The binder covers a surface of tRNA 2-thiouridine synthesizing protein B from Methylomarinovum made of helices, neighbouring strands and short stretches of loop, where nonpolar side chains lie among charged ones. All structures and changes in binding described here are computed, not measured.

Target sequence: MGVLHLLSQPPGPVWESLCPRLGDGDRVLLLGDGVYGLRHPLLGRLQDTGAGIAALAPDLVARGVEPPGAEAVRVIDYEEFVDLTVACMRILSW

Starting minibinder, 92 residues: MSEETRRIFMEVLAMLEEMLEELEEEIEELEEEEEPDEEEKKALEKKKHKKFIIIYMIKKLRKMLEDEDEDDEEIIRKFRKLKMNVIDFLLN

Modelled complex:
């Protein structure tokens, strides 16, 4: 797998800057305030890049964000987060 | 597991345990704030993300040491990649 992008910013300029830098095989993990992106139209732009998108479950719970019903965004725990760090070539924080 | 591989695993475990101890002290200092602002709350959350990643990483490494498969070069490759990625994440 490619790069794991940790996206902790809410939808906005950082999201727009990230999209053109995503390639096939890259993964995005929504965490912190980034989980608010599950309710935002910019999620569609992230999905259109072809990158795999996940969201960190504890951060959803902390913010009262409802988990997505579709399989387009995977909700993961900390153990799965560690598995992603092992699987990816690098980690970048946004 | 070869003696060299075990030494590398133990070296990384020691580093992670030291980082965890330091991080727990930093978290404790931030939690002493009675009225943290939004920036302080986000800093605390980020440190807690790192804390839980370190805890689960230590758990995975200890399990790898228990399995003792000396001939599995894929395990060694995953371990070295994990070491590099986790260090990059924790330092940034």
């Amino acid at each position: 797998m490619g790069v794991l992008h940790l996206l902790s910013q809410p939808p906005g300029p950082v999201w727009e800057s990230l999209c053109p830098r995503l390639g096939d095989g890259d993964r995005v993990l929504l965490l912190g305030d980034g989980v608010y992106g599950l309710r935002h139209p910019l999620l569609g732009r992230l999905q259109d890049t072809g990158a795999g998108i996940a969201a960190l479950a504890p951060d959803l719970v902390a913010r009262g964000v409802e988990p997505p019903g579709a399989e387009a965004v995977r909700v993961i725990d900390y153990e799965e987060f560690v598995d992603l760090t092992v699987a990816c070539m690098r980690i970048l924080s946004w | 597991m070869s003696e060299e591989t075990r030494r590398i695993f133990m070296e990384v475990l020691a580093m992670l345990e030291e980082m965890l101890e330091e991080l727990e002290e930093e978290i404790e200092e931030l939690e002493e704030e009675e009225e943290p602002d939004e920036e302080e709350k986000k800093a605390l959350e980020k440190k807690k993300h790192k804390k839980f990643i370190i805890i689960y990483m230590i758990k995975k490494l200890r399990k790898m040491l228990e399995d003792e498969d000396e001939d599995d070069e894929e395990i060694i490759r995953k371990f070295r990649k994990l070491k590099m990625n986790v260090i990059d994440f924790l330092l940034n």

Target residues are always marked as such; all others belong to the binder. The binder's second helix lies across target Y78, F81 and V82, with polar contacts to target D59, R63 and D83. Its third helix meets target L6, F81, I91 and the stretch from T85 to C88. Each round modifies the parent, the best design so far.

## Round 1: K60N

Once K60N is in the sequence, predicted affinity is much lower. K60, in the second helix, rests against target V82 and forms a salt bridge with target D83. Asparagine may be too short and polar to cover this spot, although the variant cannot be placed reliably. The parent stays.

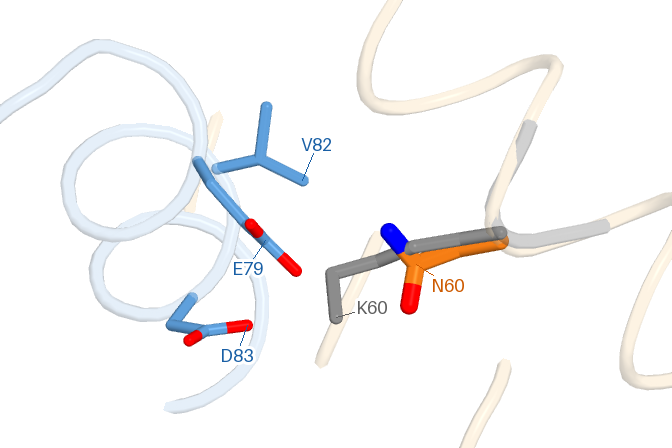
K60N laid onto the parent's pose, with the old side chain gray, the new one orange and target E79, V82 and D83 blue. Here and below, any dashes link polar atoms that lie close in one sampled model; the text follows the consensus of the predictions, so the two can differ.

## Round 2: F52Q+F89L

The expected consequence of F52Q+F89L is greatly weakened binding. In the parent, second-helix F52 touches target Y78, and third-helix F89 meets target L6, F81 and I91. Both rings go at once and no dependable complex emerges, so neither replacement can be singled out. The pair is dropped.

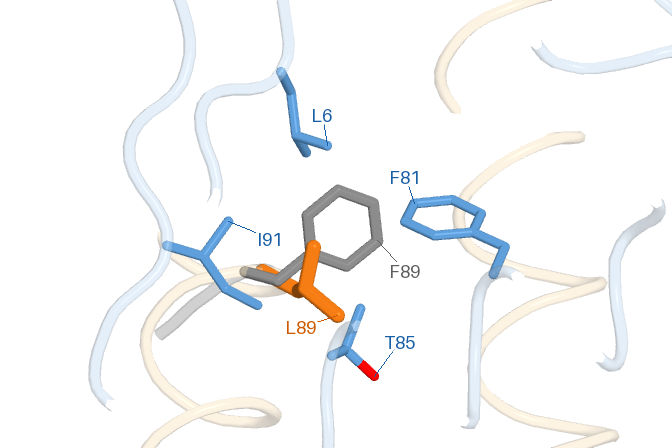
F89L with target L6, F81, T85 and I91.

## Round 3: E45Q+H49Y

Variant E45Q+H49Y is modelled as a severely compromised binder and is discarded. On the second helix, E45 pairs with target R63, while H49 hydrogen-bonds to target D59 and touches target L31 and Y78. Glutamine removes the charge and tyrosine may crowd the site, but their positions are uncertain.

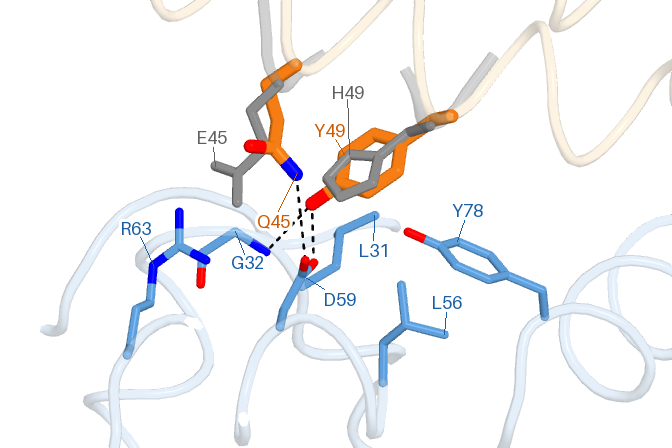
E45Q+H49Y with target L31, D59, R63 and Y78.

## Round 4: M57E

M57E is likely a setback for predicted binding and is not kept. M57, in the second helix, only grazes target V82 and T85. A carboxylate may be costly to desolvate beside that valine, though no trustworthy pose supports this.

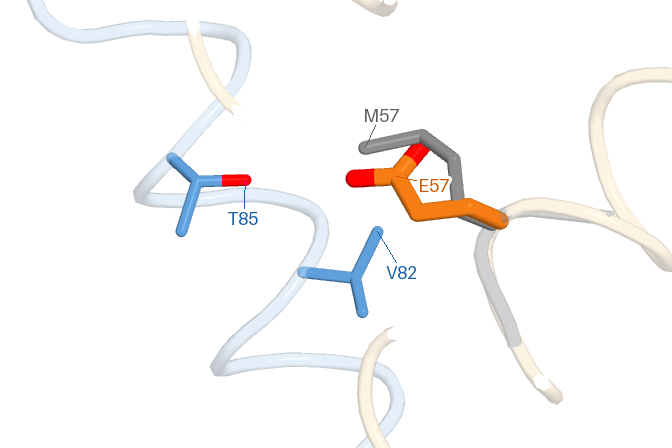
M57E with target V82 and T85.

## Round 5: E45Q+I53T

With E45Q+I53T in place, computed affinity falls sharply, and the parent stands. Glutamine cannot keep the salt bridge to target R63, and threonine puts a hydroxyl where second-helix I53 meets nonpolar target F81 and V82. Either could matter; the new geometry is unresolved.

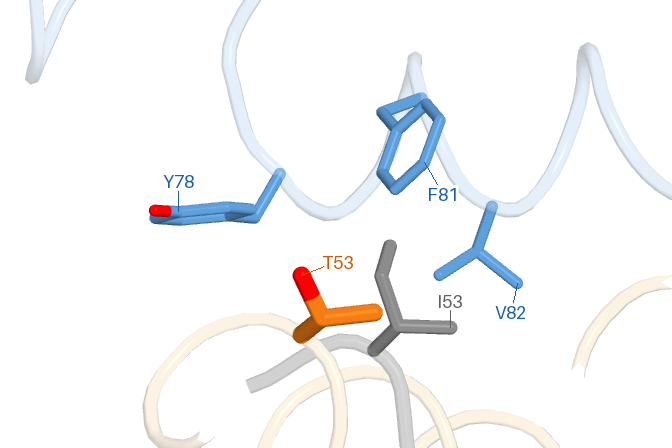
I53T with target Y78, F81 and V82.

## Round 6: E45R+K78G

The predicted result of E45R+K78G is much weaker binding, and the pair is rejected. Arginine may repel target R63, which E45 attracts. K78 has no lasting target contact, but glycine could loosen the third helix. Without a reliable pose, both explanations remain tentative.

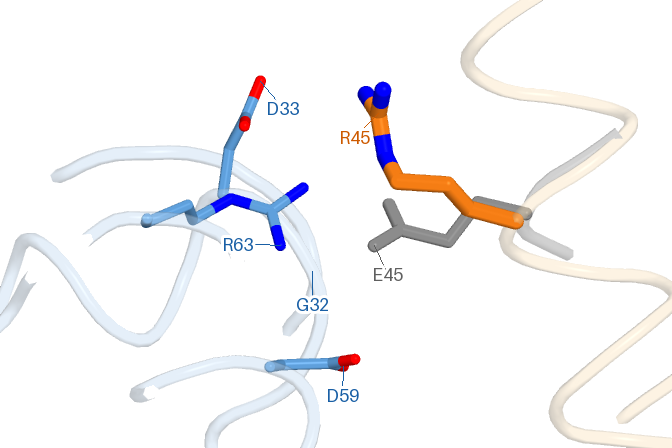
E45R laid onto the parent's pose, with target D33, D59 and R63.

## Round 7: L23V+Y56A

Variant L23V+Y56A behaves as an improved binder in the prediction and becomes the parent. Position 23, in the first helix, has no steady target contact before or after. In the second helix, A56 touches target Y78, E79 and V82, as tyrosine does, and K59 gains a salt bridge to target E79. The contacts of H49 with target L31, I53 with target V82 and K81 with the target A87 backbone are lost. A small side chain may let the helix settle better, but Y56A is not tested alone.

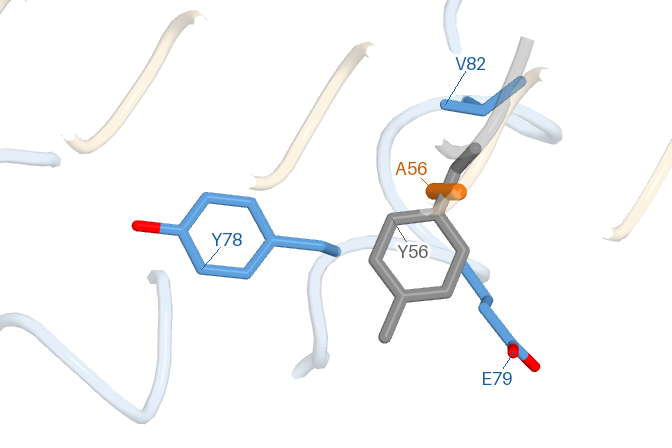
Y56A with target Y78, E79 and V82.

## Round 8: K60Y

K60Y is likely an improvement in computed binding and is carried forward. Tyrosine gives up the salt bridge to target D83, keeps contact with target V82 and reaches target V86. Covering these valines with a broad ring appears to be worth more than the charge pair.

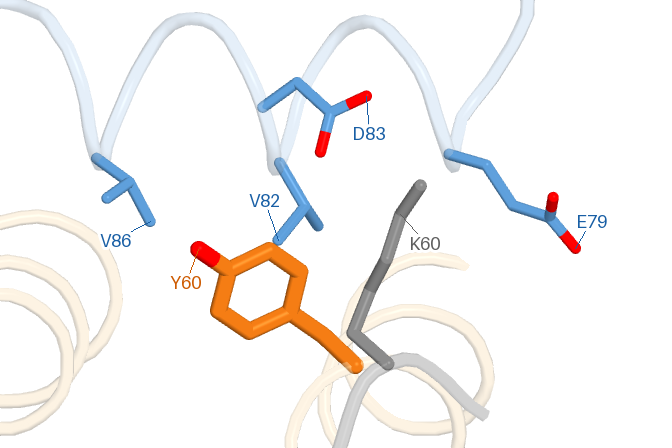
K60Y with target E79, V82, D83 and V86.

## Round 9: E45A+M57Y

Once E45A+M57Y is introduced, expected affinity is lower, so the parent remains. Y57 lies against target V82 and hydrogen-bonds to target T85, more contact than methionine makes. However, A45 loses the salt bridge to target R63, and L82 leaves target V86. These losses may outweigh the gains.

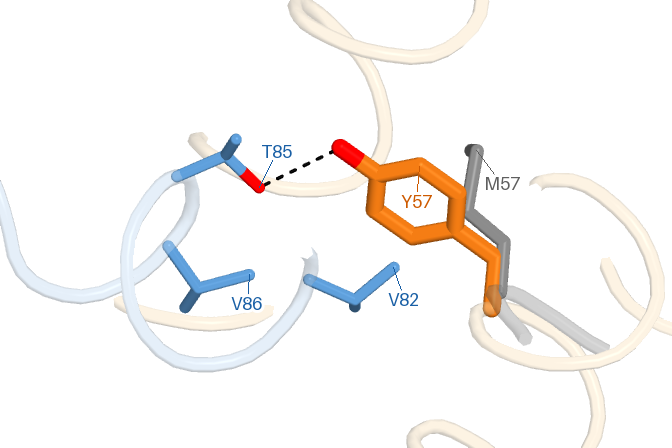
M57Y with target V82, T85 and V86.

## Round 10: E45A+K78R

The modelled consequence of E45A+K78R is weakened binding, and neither replacement is kept. K78 now touches target V86, and arginine does the same. Alanine again forfeits the pairing with target R63, making position 45 the more plausible cause.

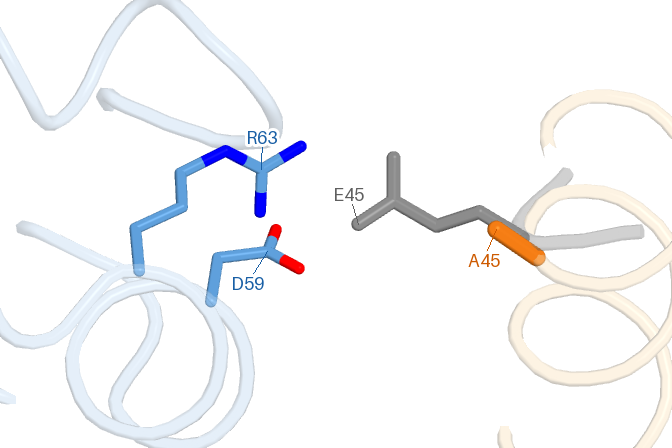
E45A with target D59 and R63.

## Round 11: P36L+F52Q

Variant P36L+F52Q is predicted to be a better binder and becomes the parent. Loop position 36 stays off the interface, and Q52 retains contact with target Y78, suggesting that a ring is unnecessary there. M57 gains contact with target V82 and N85 a hydrogen bond to target T85, while L82 leaves target V86. These shifts do not reveal which replacement helps.

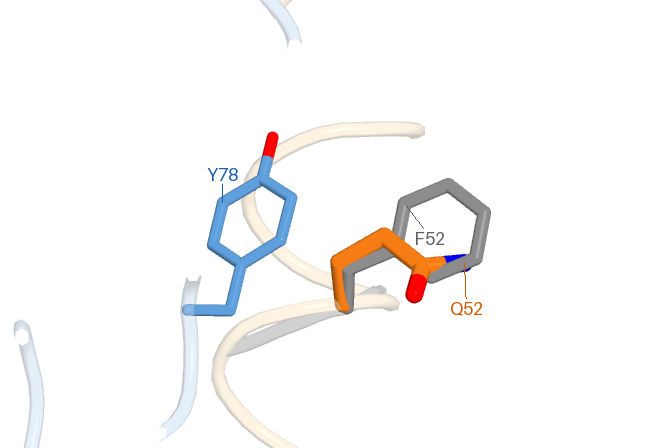
F52Q with target Y78.

## Round 12: H49R

H49R is likely a major setback for modelled binding and is discarded. H49 hydrogen-bonds to target D59 and Y78. Arginine forms a salt bridge with that aspartate but loses the bond to the tyrosine and brings positive charge near target R63. Compact histidine seems better suited to this site of mixed charge.

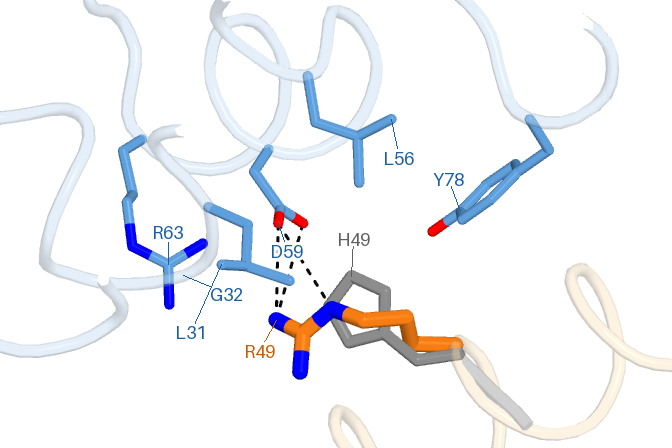
H49R with target L31, D59, R63 and Y78.

## Round 13: E45W+N85Q

With E45W+N85Q in the sequence, predicted affinity is far lower, and the parent stays. Tryptophan makes no stable contact to replace the bridge to target R63. In the third helix, Q85 keeps the backbone bond to target T85 and reaches target C88 and I91, but loses asparagine's bond to the threonine side chain. Either replacement could be responsible.

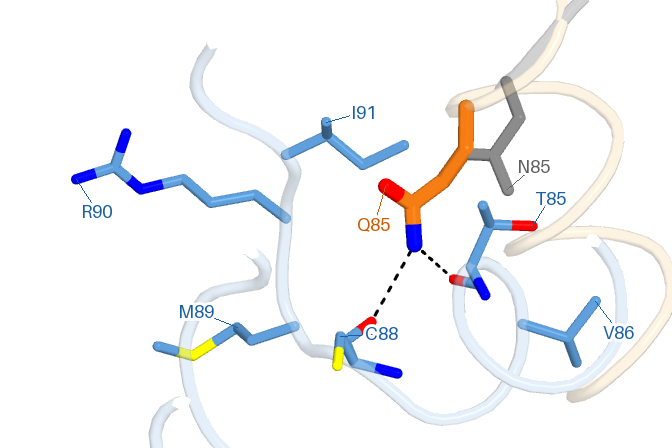
N85Q with target T85, C88 and I91.

## Round 14: F89T

The computed effect of F89T is weaker binding, so it is dropped. Phenylalanine sits against target L6 and F81, whereas threonine only brushes target I91. Although L90 gains contact with target F81, this hydrophobic patch probably needs a larger, less polar side chain at 89.

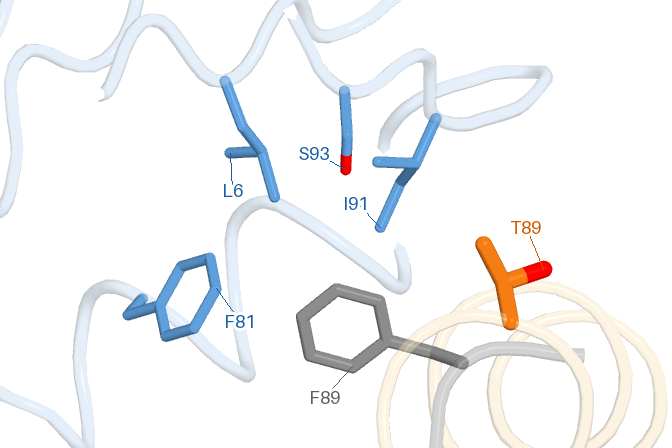
F89T with target L6, F81, I91 and S93.

## Round 15: Y60Q+K78R

Variant Y60Q+K78R is expected to be a much poorer binder and is rejected. Q60 hydrogen-bonds to target D83 but no longer covers target V82 and V86, while R78 preserves lysine's contact with the latter. The lost ring is the likelier cause, consistent with round 8.

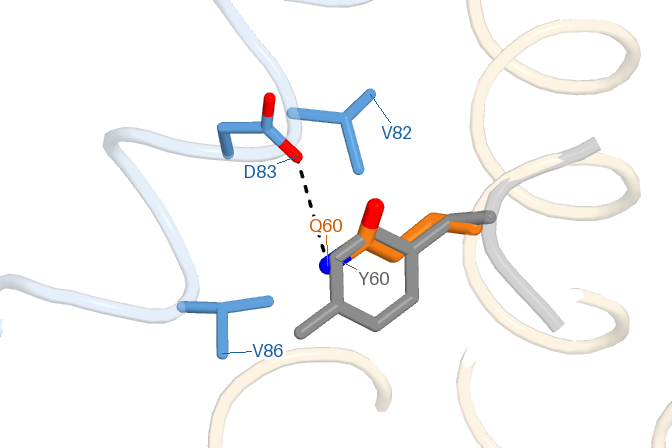
Y60Q with target V82, D83 and V86.

## Round 16: E45R+K81R

E45R+K81R is likely a large setback for predicted binding and is not retained. R45 loses the bridge to target R63. In the third helix, K81 bonds to the backbone of target C88 and M89, whereas R81 bonds to that of target V86, A87 and C88. Since backbone bonding persists, suspicion falls mainly on the charge reversal.

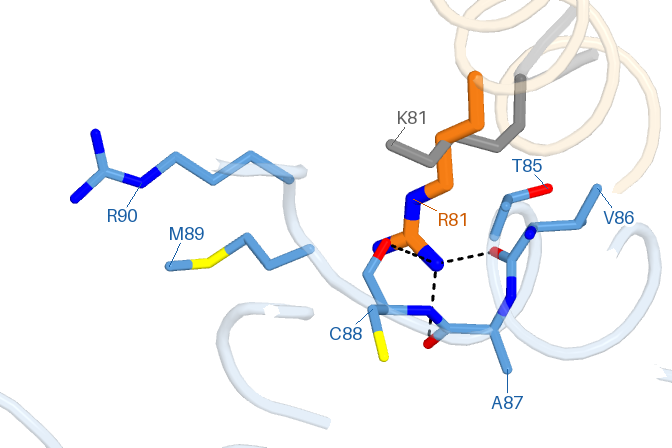
K81R with target V86, A87, C88 and M89.

## Round 17: A56L+L82M

Once A56L+L82M is present, modelled affinity drops steeply, and the parent stands. A56 sits against target Y78 and E79, while third-helix L82 skims target V82 and V86. Leucine may restore unwelcome bulk at 56, but the variant has no dependable pose and methionine may contribute.

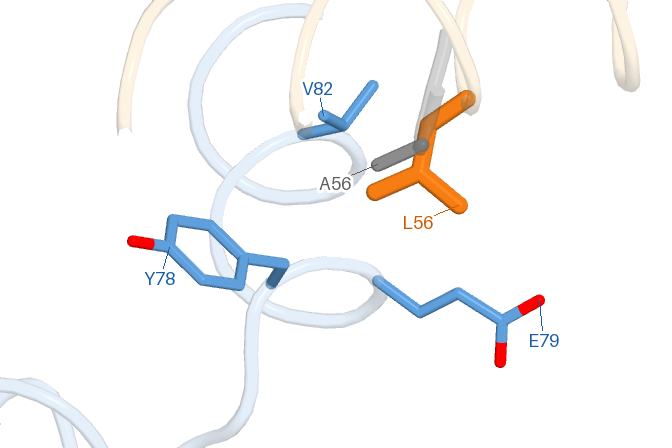
A56L with target Y78, E79 and V82.

## Round 18: I76A+F89L

The predicted consequence of I76A+F89L is strengthened binding, and both replacements are kept. Position 76, in the third helix, has no steady target contact in either form. L89 stays on target F81 and exchanges target L6 for target I91, while K59 and N85 gain packing against target E79 and T85, respectively. Leucine appears to supply the nonpolar surface that threonine lacks, although the gain cannot be assigned to it alone.

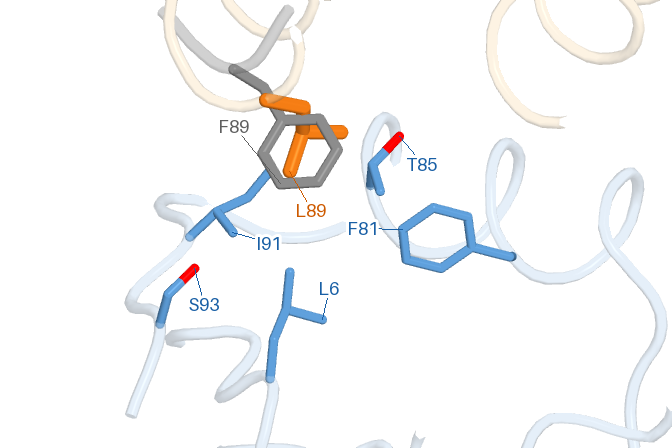
F89L with target L6, F81, T85 and I91.

## The final design and what the target favors

The best design carries L23V+P36L+F52Q+Y56A+K60Y+I76A+F89L. It is predicted to bind far better than the start, with a confidently modelled interface. It includes F52Q+F89L, the pair that fares badly in round 2, so their effect evidently depends on the surrounding sequence.

Final sequence: MSEETRRIFMEVLAMLEEMLEEVEEEIEELEEEEELDEEEKKALEKKKHKKQIIIAMIKYLRKMLEDEDEDDEEIARKFRKLKMNVIDLLLN

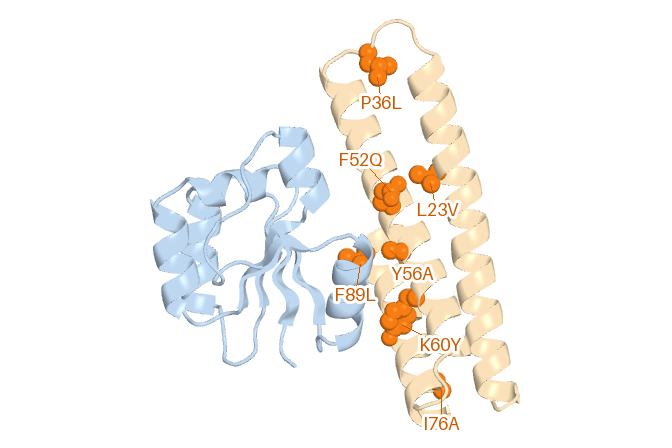
The final complex, with the target pale blue, the binder pale orange and side chains that differ from the start as orange spheres.

The predictions favor nonpolar cover for the target's hydrophobic side chains: I53 on target Y78 and F81, tyrosine at 60 across target V82 and V86, and leucine or phenylalanine at 89 against target F81. A small residue appears to suit 56, alongside the salt bridge from K59 to target E79, and glutamine can serve at 52.

Around this core, they favor glutamate at 45 facing target R63, histidine at 49 beside target Y78, and hydrogen bonds from N85 to target T85 and from K81 to the backbone of target C88 and M89. Every variant lacking E45 fares worse, although each carries a second replacement. The predictions argue against arginine at 49, glutamate at 57, amide side chains at 60, threonine at 89 and, less certainly, bulk at 56.